# Substitutions in a nanobody against a Nonlabens HPt domain

The surface that this nanobody covered on its target, an HPt domain-containing protein from Nonlabens, was almost entirely helical: a patch of hydrophobic side chains bordered by polar and charged ones. The structures described here were computed, and every verdict on binding came from evaluating their interfaces, not from experiment.

Target sequence: MSLTVLPLIDLRESFDNDKDILGSILDIFMVEVPEDCLLLRQSIESGDYTTAGMQAHKVKSSYRTLGITEMAIILQEIEDRAKNKNNMQDIPNLLAQFNENYEQINAQVLYTKEHL

Starting nanobody: EVQLVESGGGLVQPGGSLRLSCAASGRTISTYNLAWYRQAPGKGRELVAGINFNGKAHYADSVKGRFTISRDNAKNTLYLQMNSLRPEDTAVYYCAALKDPLALIPYAEEDDFDYWGQGTLVTVSS

Here is the predicted structure of the unmutated complex.
Amino acid sequence: MSLTVLPLIDLRESFDNDKDILGSILDIFMVEVPEDCLLLRQSIESGDYTTAGMQAHKVKSSYRTLGITEMAIILQEIEDRAKNKNNMQDIPNLLAQFNENYEQINAQVLYTKEHL
Amino acid sequence: EVQLVESGGGLVQPGGSLRLSCAASGRTISTYNLAWYRQAPGKGRELVAGINFNGKAHYADSVKGRFTISRDNAKNTLYLQMNSLRPEDTAVYYCAALKDPLALIPYAEEDDFDYWGQGTLVTVSS
Repeated sequence: MSLTVLPLIDLRESFDNDKDILGSILDIFMVEVPEDCLLLRQSIESGDYTTAGMQAHKVKSSYRTLGITEMAIILQEIEDRAKNKNNMQDIPNLLAQFNENYEQINAQVLYTKEHL
Repeated sequence: EVQLVESGGGLVQPGGSLRLSCAASGRTISTYNLAWYRQAPGKGRELVAGINFNGKAHYADSVKGRFTISRDNAKNTLYLQMNSLRPEDTAVYYCAALKDPLALIPYAEEDDFDYWGQGTLVTVSS
């Protein structure tokens, strides 16, 4: 198990590398993103693609803010398909790809907060 | 509920200056991320400048060095000082506010913004 610190380049620039503010934002991420992801998963499972599209957009913004581009790309793919109602059969596989790295990235976010 | 009202638009000659104001009412917006967007005739809305809750500003490349965004939390007001105006700056300018602390400017998308003003027209013409 090898954890690395997220660079947080954009976040550090936005807050002048203020570790107290950065830490608070990472704490908010660790509380809100799991809740947003639960609703995303539930909406996909129930076929509520209007909610799924909105939730994918919100979670994407959270990962983008931390510079976690790979996760934001997967969520963009889910968002586009749900909102445009195009190639929606791909959404379960995209969600599986997202879930595959989800716990590791959450551990990396916590590790990053501990090493600000 | 927050309402945003822009003012300060008008007609100005190229090279001139205008100062836009956006007064917020209903609730304090001191913890929100704030932005100015603009929409030229026949075009989509685009980010001009943003200022996050900590006061850090961001500018579109097309306005860097000419425009200055600022906020006065005591007056619940956002400002845009526009200098060295060009005809391509002609647009309706919109004030926008974003509650989610995880949606930082410039990475926040238009759809992230919770509140929008009605817009104020800026025309740059001889």

Residues are numbered sequentially along each chain, not by an antibody scheme. At the start, the binder's CDR2 lay over target Glu13, Ser14, Phe15, Asp16 and Ile21. Its CDR3 placed Leu102 against target Ile25, Ile28 and Phe29, and Leu104 against target Leu11, Phe15 and Thr65. Later CDR3 residues reached the target's polar border, including Asp10, His57 and Arg64. Each trial was built on and compared with the best design so far, called the parent.

## Trial 1: Leu102Arg + Tyr107Phe

Variant Leu102Arg + Tyr107Phe behaved in the prediction as a compromised binder and was dropped. Binder Leu102 had rested on hydrophobic side chains, while Tyr107 had hydrogen-bonded to target Asp10. Arginine brought charge to a nonpolar site, and phenylalanine lacked the tyrosine hydroxyl. Either could have hurt, but the variant could not be placed reliably on the target.

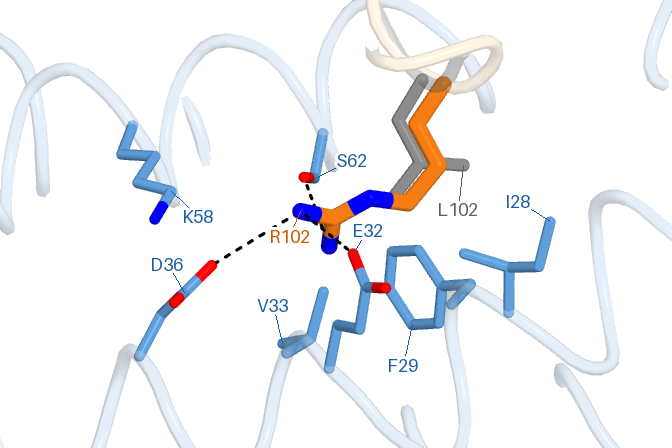
Leu102Arg near target Ile28, Phe29, Glu32 and Ser62, with the old side chain gray, the new one orange and target residues blue. In every panel, a dashed line is a polar contact in that particular model; some don't hold up in repeat predictions, and the text doesn't count them.

## Trial 2: Leu104Met + Glu109Trp

The predicted affinity of Leu104Met + Glu109Trp came out about even with that of the parent, which was retained. Methionine kept only Thr65 among the leucine's target partners. Tryptophan gave up salt bridges to target Lys60 and Arg64, but removed a like-charge approach to Glu79 and lay against Met54, His57, Glu79 and Lys83. The pose shifted, and gains may have offset losses.

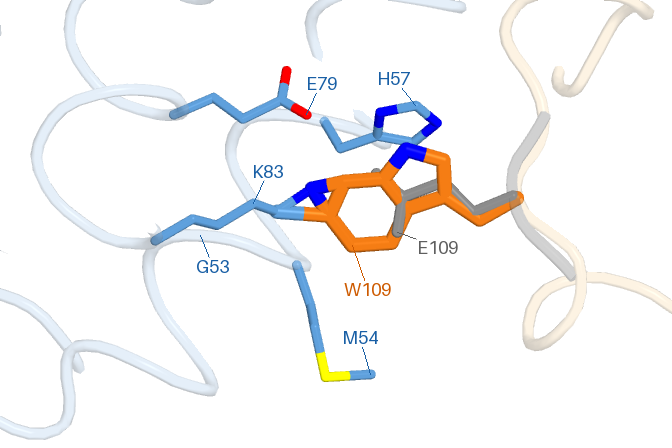
Glu109Trp with target Met54, His57, Glu79 and Lys83, the old binder overlaid on the new pose.

## Trial 3: Leu102Val

The binder bearing Leu102Val was predicted to stick to the target worse than the parent. No dependable pose emerged to explain why. Valine is hydrophobic but shorter and branched nearer the backbone, so it plausibly fitted the surface of target Ile25, Ile28 and Phe29 less well than leucine.

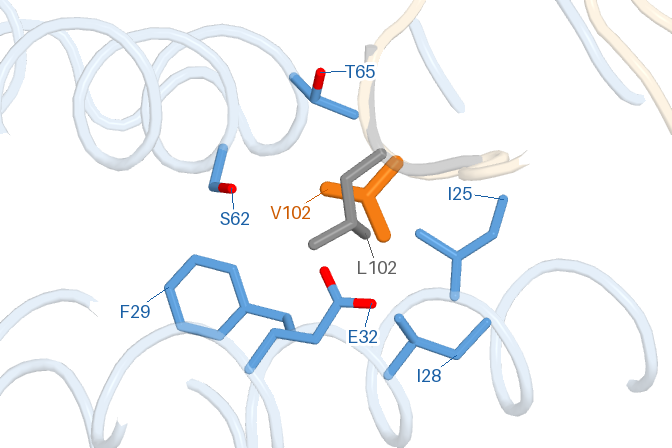
Leu102Val beside target Ile25, Ile28, Phe29 and Thr65.

## Trial 4: Leu102Lys

Engineered into the parent, Leu102Lys loosened predicted binding. Its placement was also too uncertain for contacts to be assigned. Lysine has ample length, but its flexible chain and charged tip were probably a poor replacement for leucine among the target's nonpolar side chains.

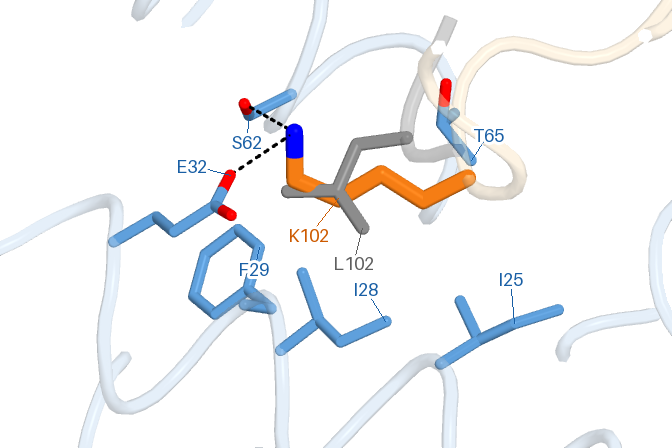
Leu102Lys with target Ile25, Ile28, Phe29 and Glu32.

## Trial 5: Ala103Val + Tyr107Asp

The Ala103Val + Tyr107Asp variant was expected to bind about as well as the parent and was not adopted. Binder Tyr107 had touched target Asp10 and Arg64, whereas the aspartate hydrogen-bonded to target His57 in a shifted pose. Binder Val103 found no lasting partner. New packing by binder Thr31 and Phe53 may have compensated for losses such as the backbone hydrogen bond from Leu102 to target Thr65.

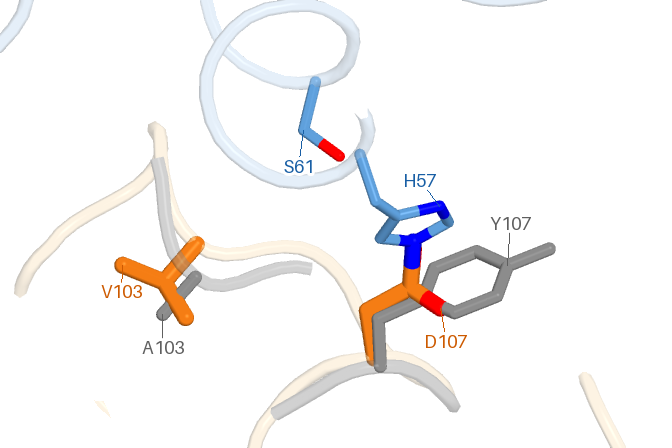
Ala103Val + Tyr107Asp with target His57 and Ser61, the old binder overlaid on the new pose.

## Trial 6: Asn54Ala

Variant Asn54Ala behaved in the model as a greatly improved binder and became the parent. The asparagine had hydrogen-bonded to the backbone of target Ser14 and leaned on Phe15. Alanine kept the Phe15 contact, while binder Asn52 took over the Ser14 bond and also met Phe15. Binder Lys56 gained a hydrogen bond to the backbone of target Glu13.

The smaller side chain apparently let CDR2 settle better against the target. That seems to have outweighed losses in CDR3, including the salt bridge from Glu109 to target Arg64.

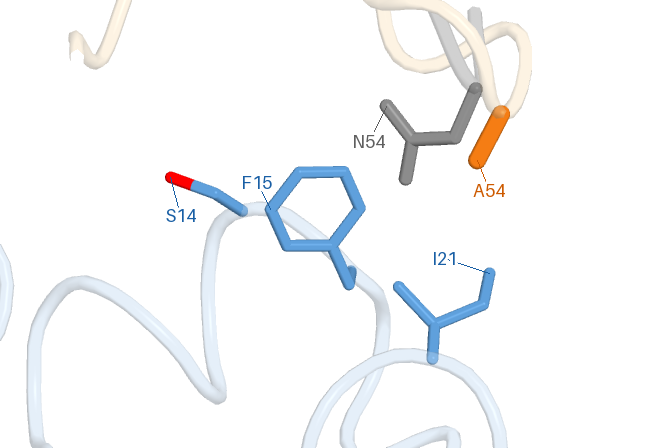
Asn54Ala beside target Ser14, Phe15 and Ile21.

## Trial 7: Asn52Ile + Lys56Asn

The computed affinity of Asn52Ile + Lys56Asn came out far behind the parent's. Both new side chains touched target Phe15, but the hydrogen bonds to the target backbone at Ser14 and Glu13 disappeared, as did the salt bridge to Asp16. Binder Phe53 and Ala54 also came off target Phe15, suggesting that the pair had unseated CDR2.

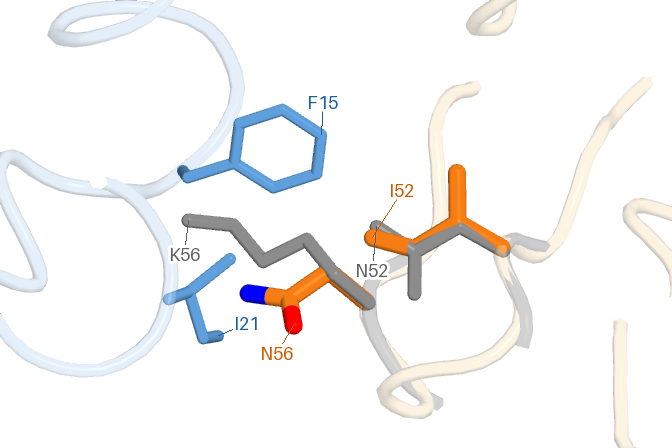
Asn52Ile + Lys56Asn with target Phe15 and Ile21, the old binder overlaid on the new pose.

## Trial 8: Asn52Met + Lys56Thr

The binder bearing Asn52Met + Lys56Thr was modelled as holding the target less well than the parent. Methionine lay against target Ser14 and Phe15, and threonine against Ser14, but neither reproduced the backbone hydrogen bonds or the salt bridge. Simple packing seemed an inadequate replacement for those polar links.

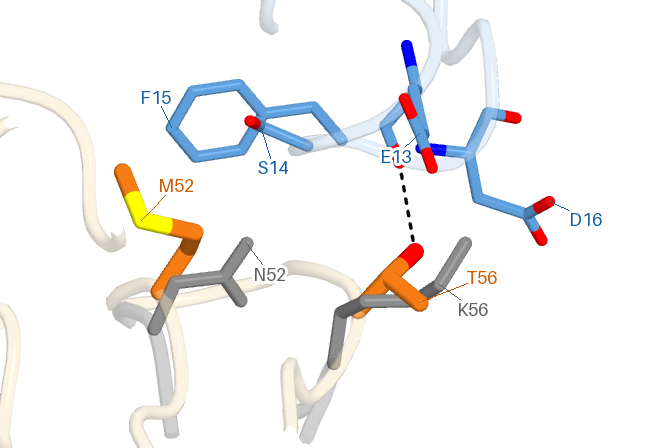
Asn52Met + Lys56Thr alongside target Glu13, Ser14, Phe15 and Asp16.

## Trial 9: Asn33Gln + Pro106Ile

Introduced into the parent, Asn33Gln + Pro106Ile tightened predicted binding, and both substitutions were carried forward. Binder position 33, in CDR1, had no consistent target contact before or after. Isoleucine reached target Asp10, where proline had lacked a regular partner. That packing, or release of proline's backbone constraint, may have helped, although an indirect effect of the glutamine could not be excluded.

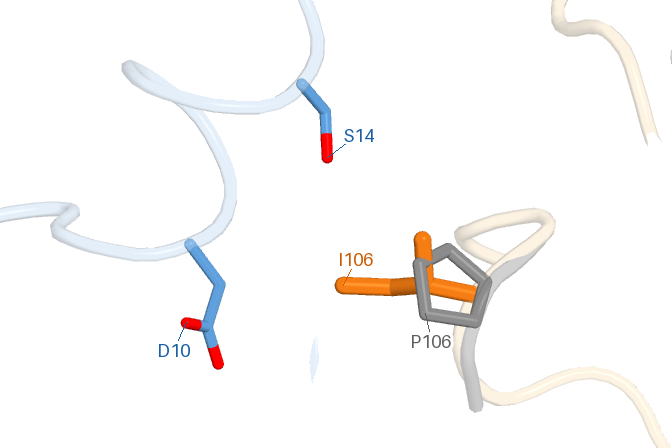
Pro106Ile near target Asp10 and Ser14.

## Trial 10: Leu102Val + Leu104Phe

The Leu102Val + Leu104Phe variant was expected to bind far less avidly than the parent. Valine retained the leucine's hydrophobic partners but no longer reached target Ser62. Binder Leu104 had sat against target Asp10, Leu11 and Thr65, whereas phenylalanine met His57, Lys58 and Ser61. Despite new CDR3 contacts, binder Asn52 and Lys56 lost their hydrogen bonds to the target backbone, so the disturbance apparently spread to CDR2.

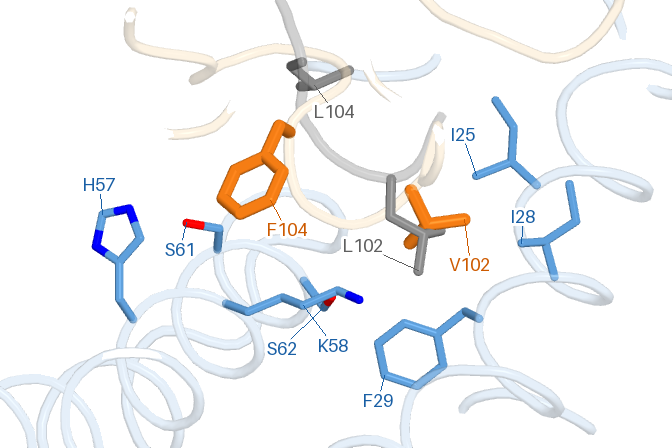
Leu102Val + Leu104Phe with target Ile25, Ile28, Phe29, His57, Lys58 and Ser61.

## Trial 11: Ala54Gly

Variant Ala54Gly behaved in the prediction as roughly equivalent to the parent, and alanine stayed. Glycine only grazed target Phe15 and Ile21, where alanine had rested against Phe15. This suggested that the earlier gain at binder position 54 owed more to removing asparagine than to packing by the methyl group.

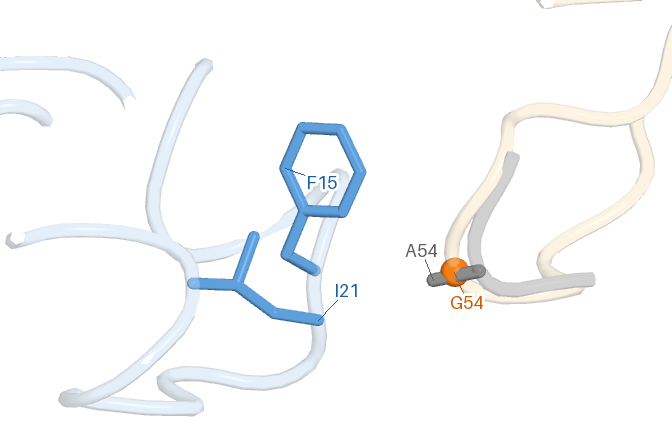
Ala54Gly beside target Phe15 and Ile21.

## Trial 12: Leu102His + Ile106Asn

The modelled affinity of Leu102His + Ile106Asn fell far behind the parent's. Histidine kept target Ile25, Ile28 and the backbone hydrogen bond to Thr65, but lost Phe29 and Ser62. Asparagine gave up the isoleucine's contact with target Asp10. Both substitutions exchanged an aliphatic side chain for a polar one, and their effects could not be separated.

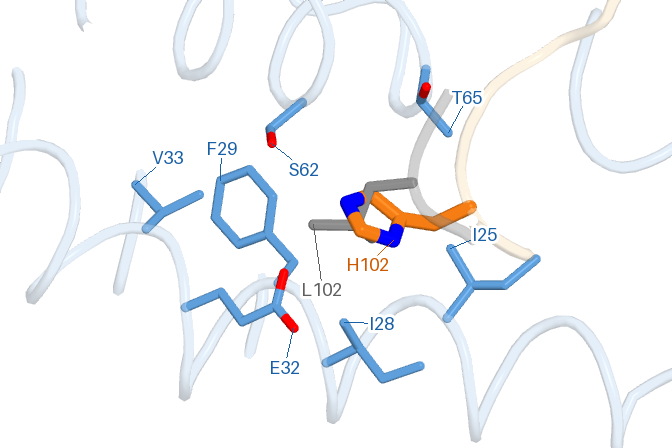
Leu102His among target Ile25, Ile28, Phe29, Ser62 and Thr65.

## Trial 13: Leu102Phe + Tyr107Asn

The binder bearing Leu102Phe + Tyr107Asn was predicted to stick far worse than the parent. Phenylalanine touched target Ile21, Ile25 and Ile28 but lost Phe29, Ser62 and the hydrogen bond to Thr65, as though the ring could not occupy the leucine's seat. Asparagine bonded to the backbone of target Arg64 but lacked the tyrosine's link to Asp10, another possible cost.

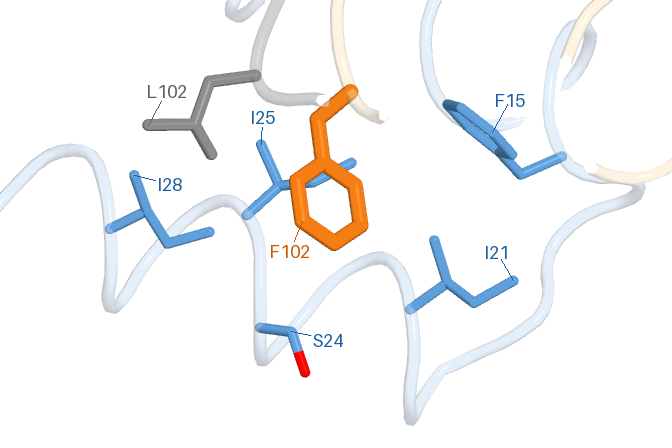
Leu102Phe with target Phe15, Ile21, Ile25 and Ile28, the old binder overlaid on the new pose.

## Trial 14: Ala54Glu + Leu102Asp

Built into the parent, Ala54Glu + Leu102Asp greatly loosened computed binding. Aspartate kept only Ile28 of the target's hydrophobic cluster and brought a negative charge close to target Glu32. Glutamate placed a larger, charged side chain against target Phe15 and Ile21. Both probably paid a price for shedding water beside nonpolar surfaces.

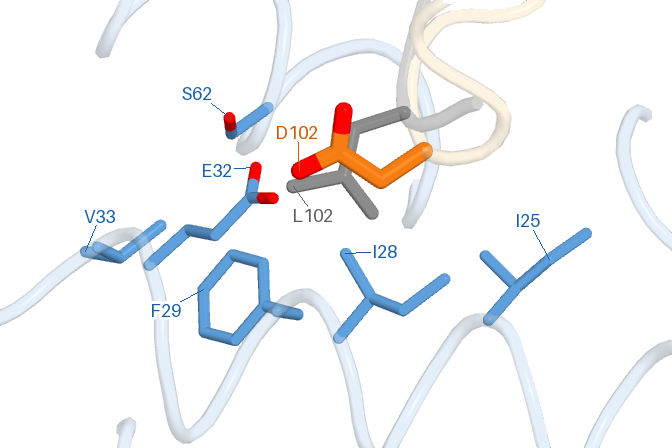
Leu102Asp with target Ile25, Ile28, Phe29 and Glu32.

## Trial 15: Lys56Glu + Asp112Asn

The Lys56Glu + Asp112Asn variant was expected to bind much less avidly than the parent. Reversing the charge at binder position 56 turned the salt bridge with target Asp16 into a like-charge encounter and removed the bond to the Glu13 backbone. Binder Asn112 kept the hydrogen bond to target His57 and added one to Ser61. The charge reversal was therefore the likelier cause, though it was not tested alone.

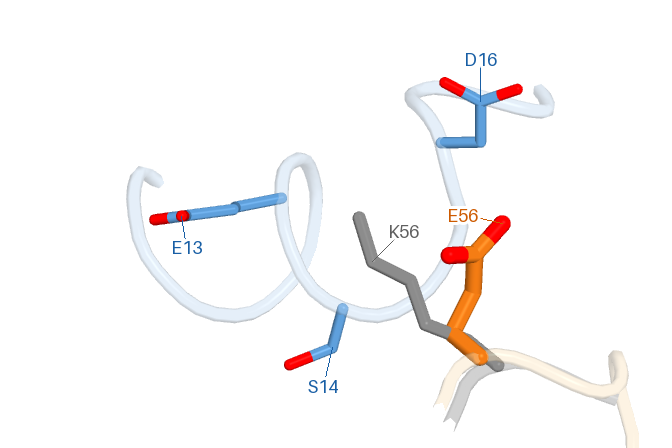
Lys56Glu near target Glu13, Ser14 and Asp16.

## Trial 16: Asn52Ile + Tyr107Asp

Variant Asn52Ile + Tyr107Asp behaved in the model as a severely compromised binder. Isoleucine lost the hydrogen bond to target Ser14, and binder Phe53 and Ala54 left target Phe15, echoing trial 7. Aspartate lost the tyrosine's contacts with target Asp10 and Arg64 and found no replacement. Since Tyr107Asp had been tolerated in trial 5, suspicion fell more on Asn52Ile, although that earlier background differed.

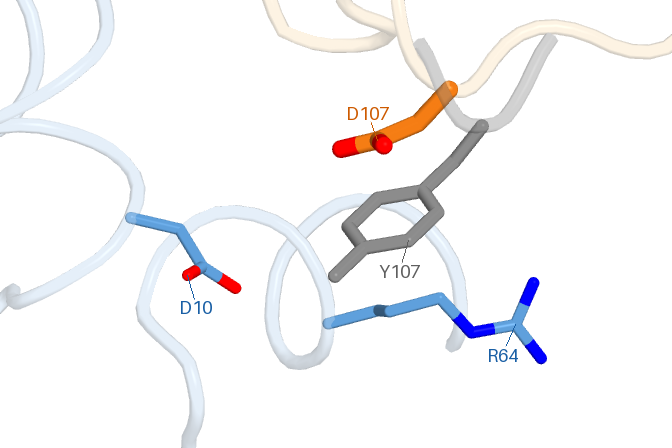
Tyr107Asp with target Asp10 and Arg64.

## Trial 17: Asp112Ile

The predicted affinity of Asp112Ile came out behind the parent's. Aspartate had hydrogen-bonded to target His57, which isoleucine merely brushed. With no accompanying substitution, the result pointed to a preference for a polar partner at this edge of the site.

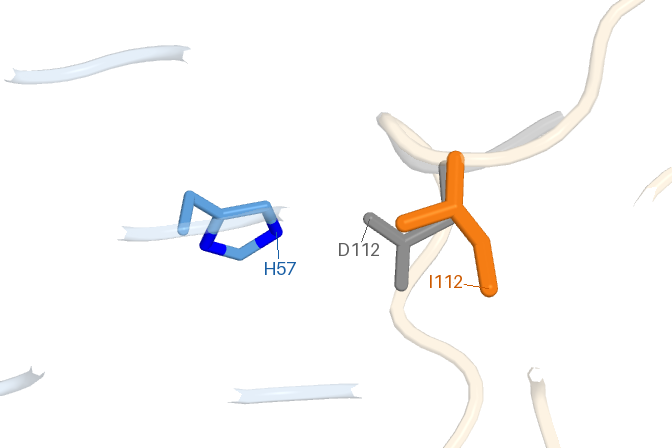
Asp112Ile beside target His57.

## Trial 18: Ala103Val + Tyr107His

The binder bearing Ala103Val + Tyr107His was predicted to stick better than the parent, and both substitutions were kept. Histidine, also an aromatic hydrogen-bond donor, preserved the tyrosine's bond to target Asp10 and its packing against Asp10 and Arg64. Valine, like alanine, only skimmed target Ser61 and Thr65. The contacts did not explain the gain, and neither substitution was isolated.

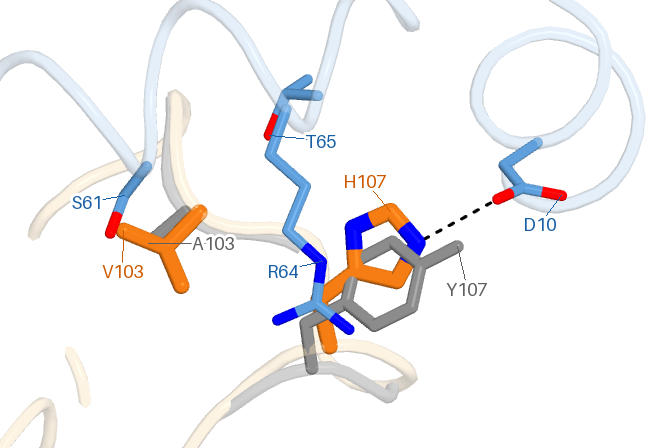
Ala103Val + Tyr107His with target Asp10, Ser61, Arg64 and Thr65.

## Asn33Gln + Asn54Ala + Ala103Val + Pro106Ile + Tyr107His

The best design overall combined the substitutions from trials 6, 9 and 18. Its interface was modelled with confidence, and its predicted binding was far better than that of the starting nanobody.

Final sequence: EVQLVESGGGLVQPGGSLRLSCAASGRTISTYQLAWYRQAPGKGRELVAGINFAGKAHYADSVKGRFTISRDNAKNTLYLQMNSLRPEDTAVYYCAALKDPLVLIIHAEEDDFDYWGQGTLVTVSS

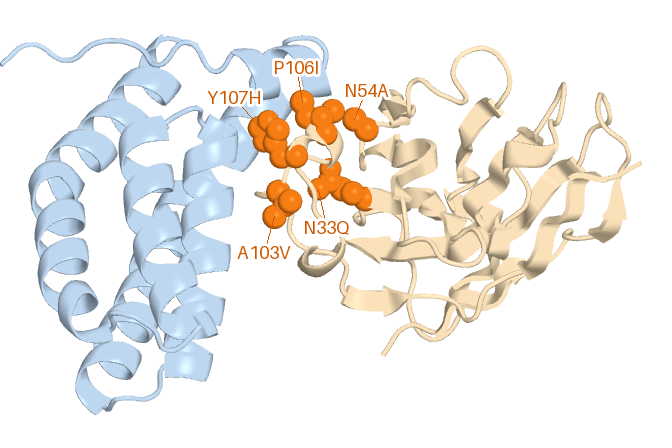
The whole final complex, with the target pale blue, the binder pale orange and side chains that differ from the start shown as orange spheres.

## What the predictions favored

On the hydrophobic patch around target Ile28 and Phe29, the predictions favored leucine at binder position 102. Every variant that replaced it fared worse, whether the new side chain was shorter, aromatic or charged, though only valine and lysine were tested alone. Binder Leu104 covered target Leu11 and Thr65. Methionine there was tolerated in one pair, while phenylalanine appeared only in a much weaker predicted binder.

In CDR2, they favored a small residue, alanine or glycine, at position 54, beside Phe53 on target Phe15. They also favored binder Asn52 and Lys56, which hydrogen-bonded to the target backbone, with the lysine's charge meeting target Asp16. Hydrophobic replacements at binder position 52 and an acid at 56 looked best avoided, on evidence from paired substitutions.

Along the polar border, the preferred binder offered Ile106 and a hydrogen-bonding ring, His107, to target Asp10, and polar Asp112 to target His57. Binder Gln33 and Val103 accompanied gains without a clear contact role. Salt bridges from binder Glu109 reappeared in several poorly ranked variants, so the predictions favored preserving the leucine's fit and the CDR2 hydrogen bonds over adding charge pairs at the rim.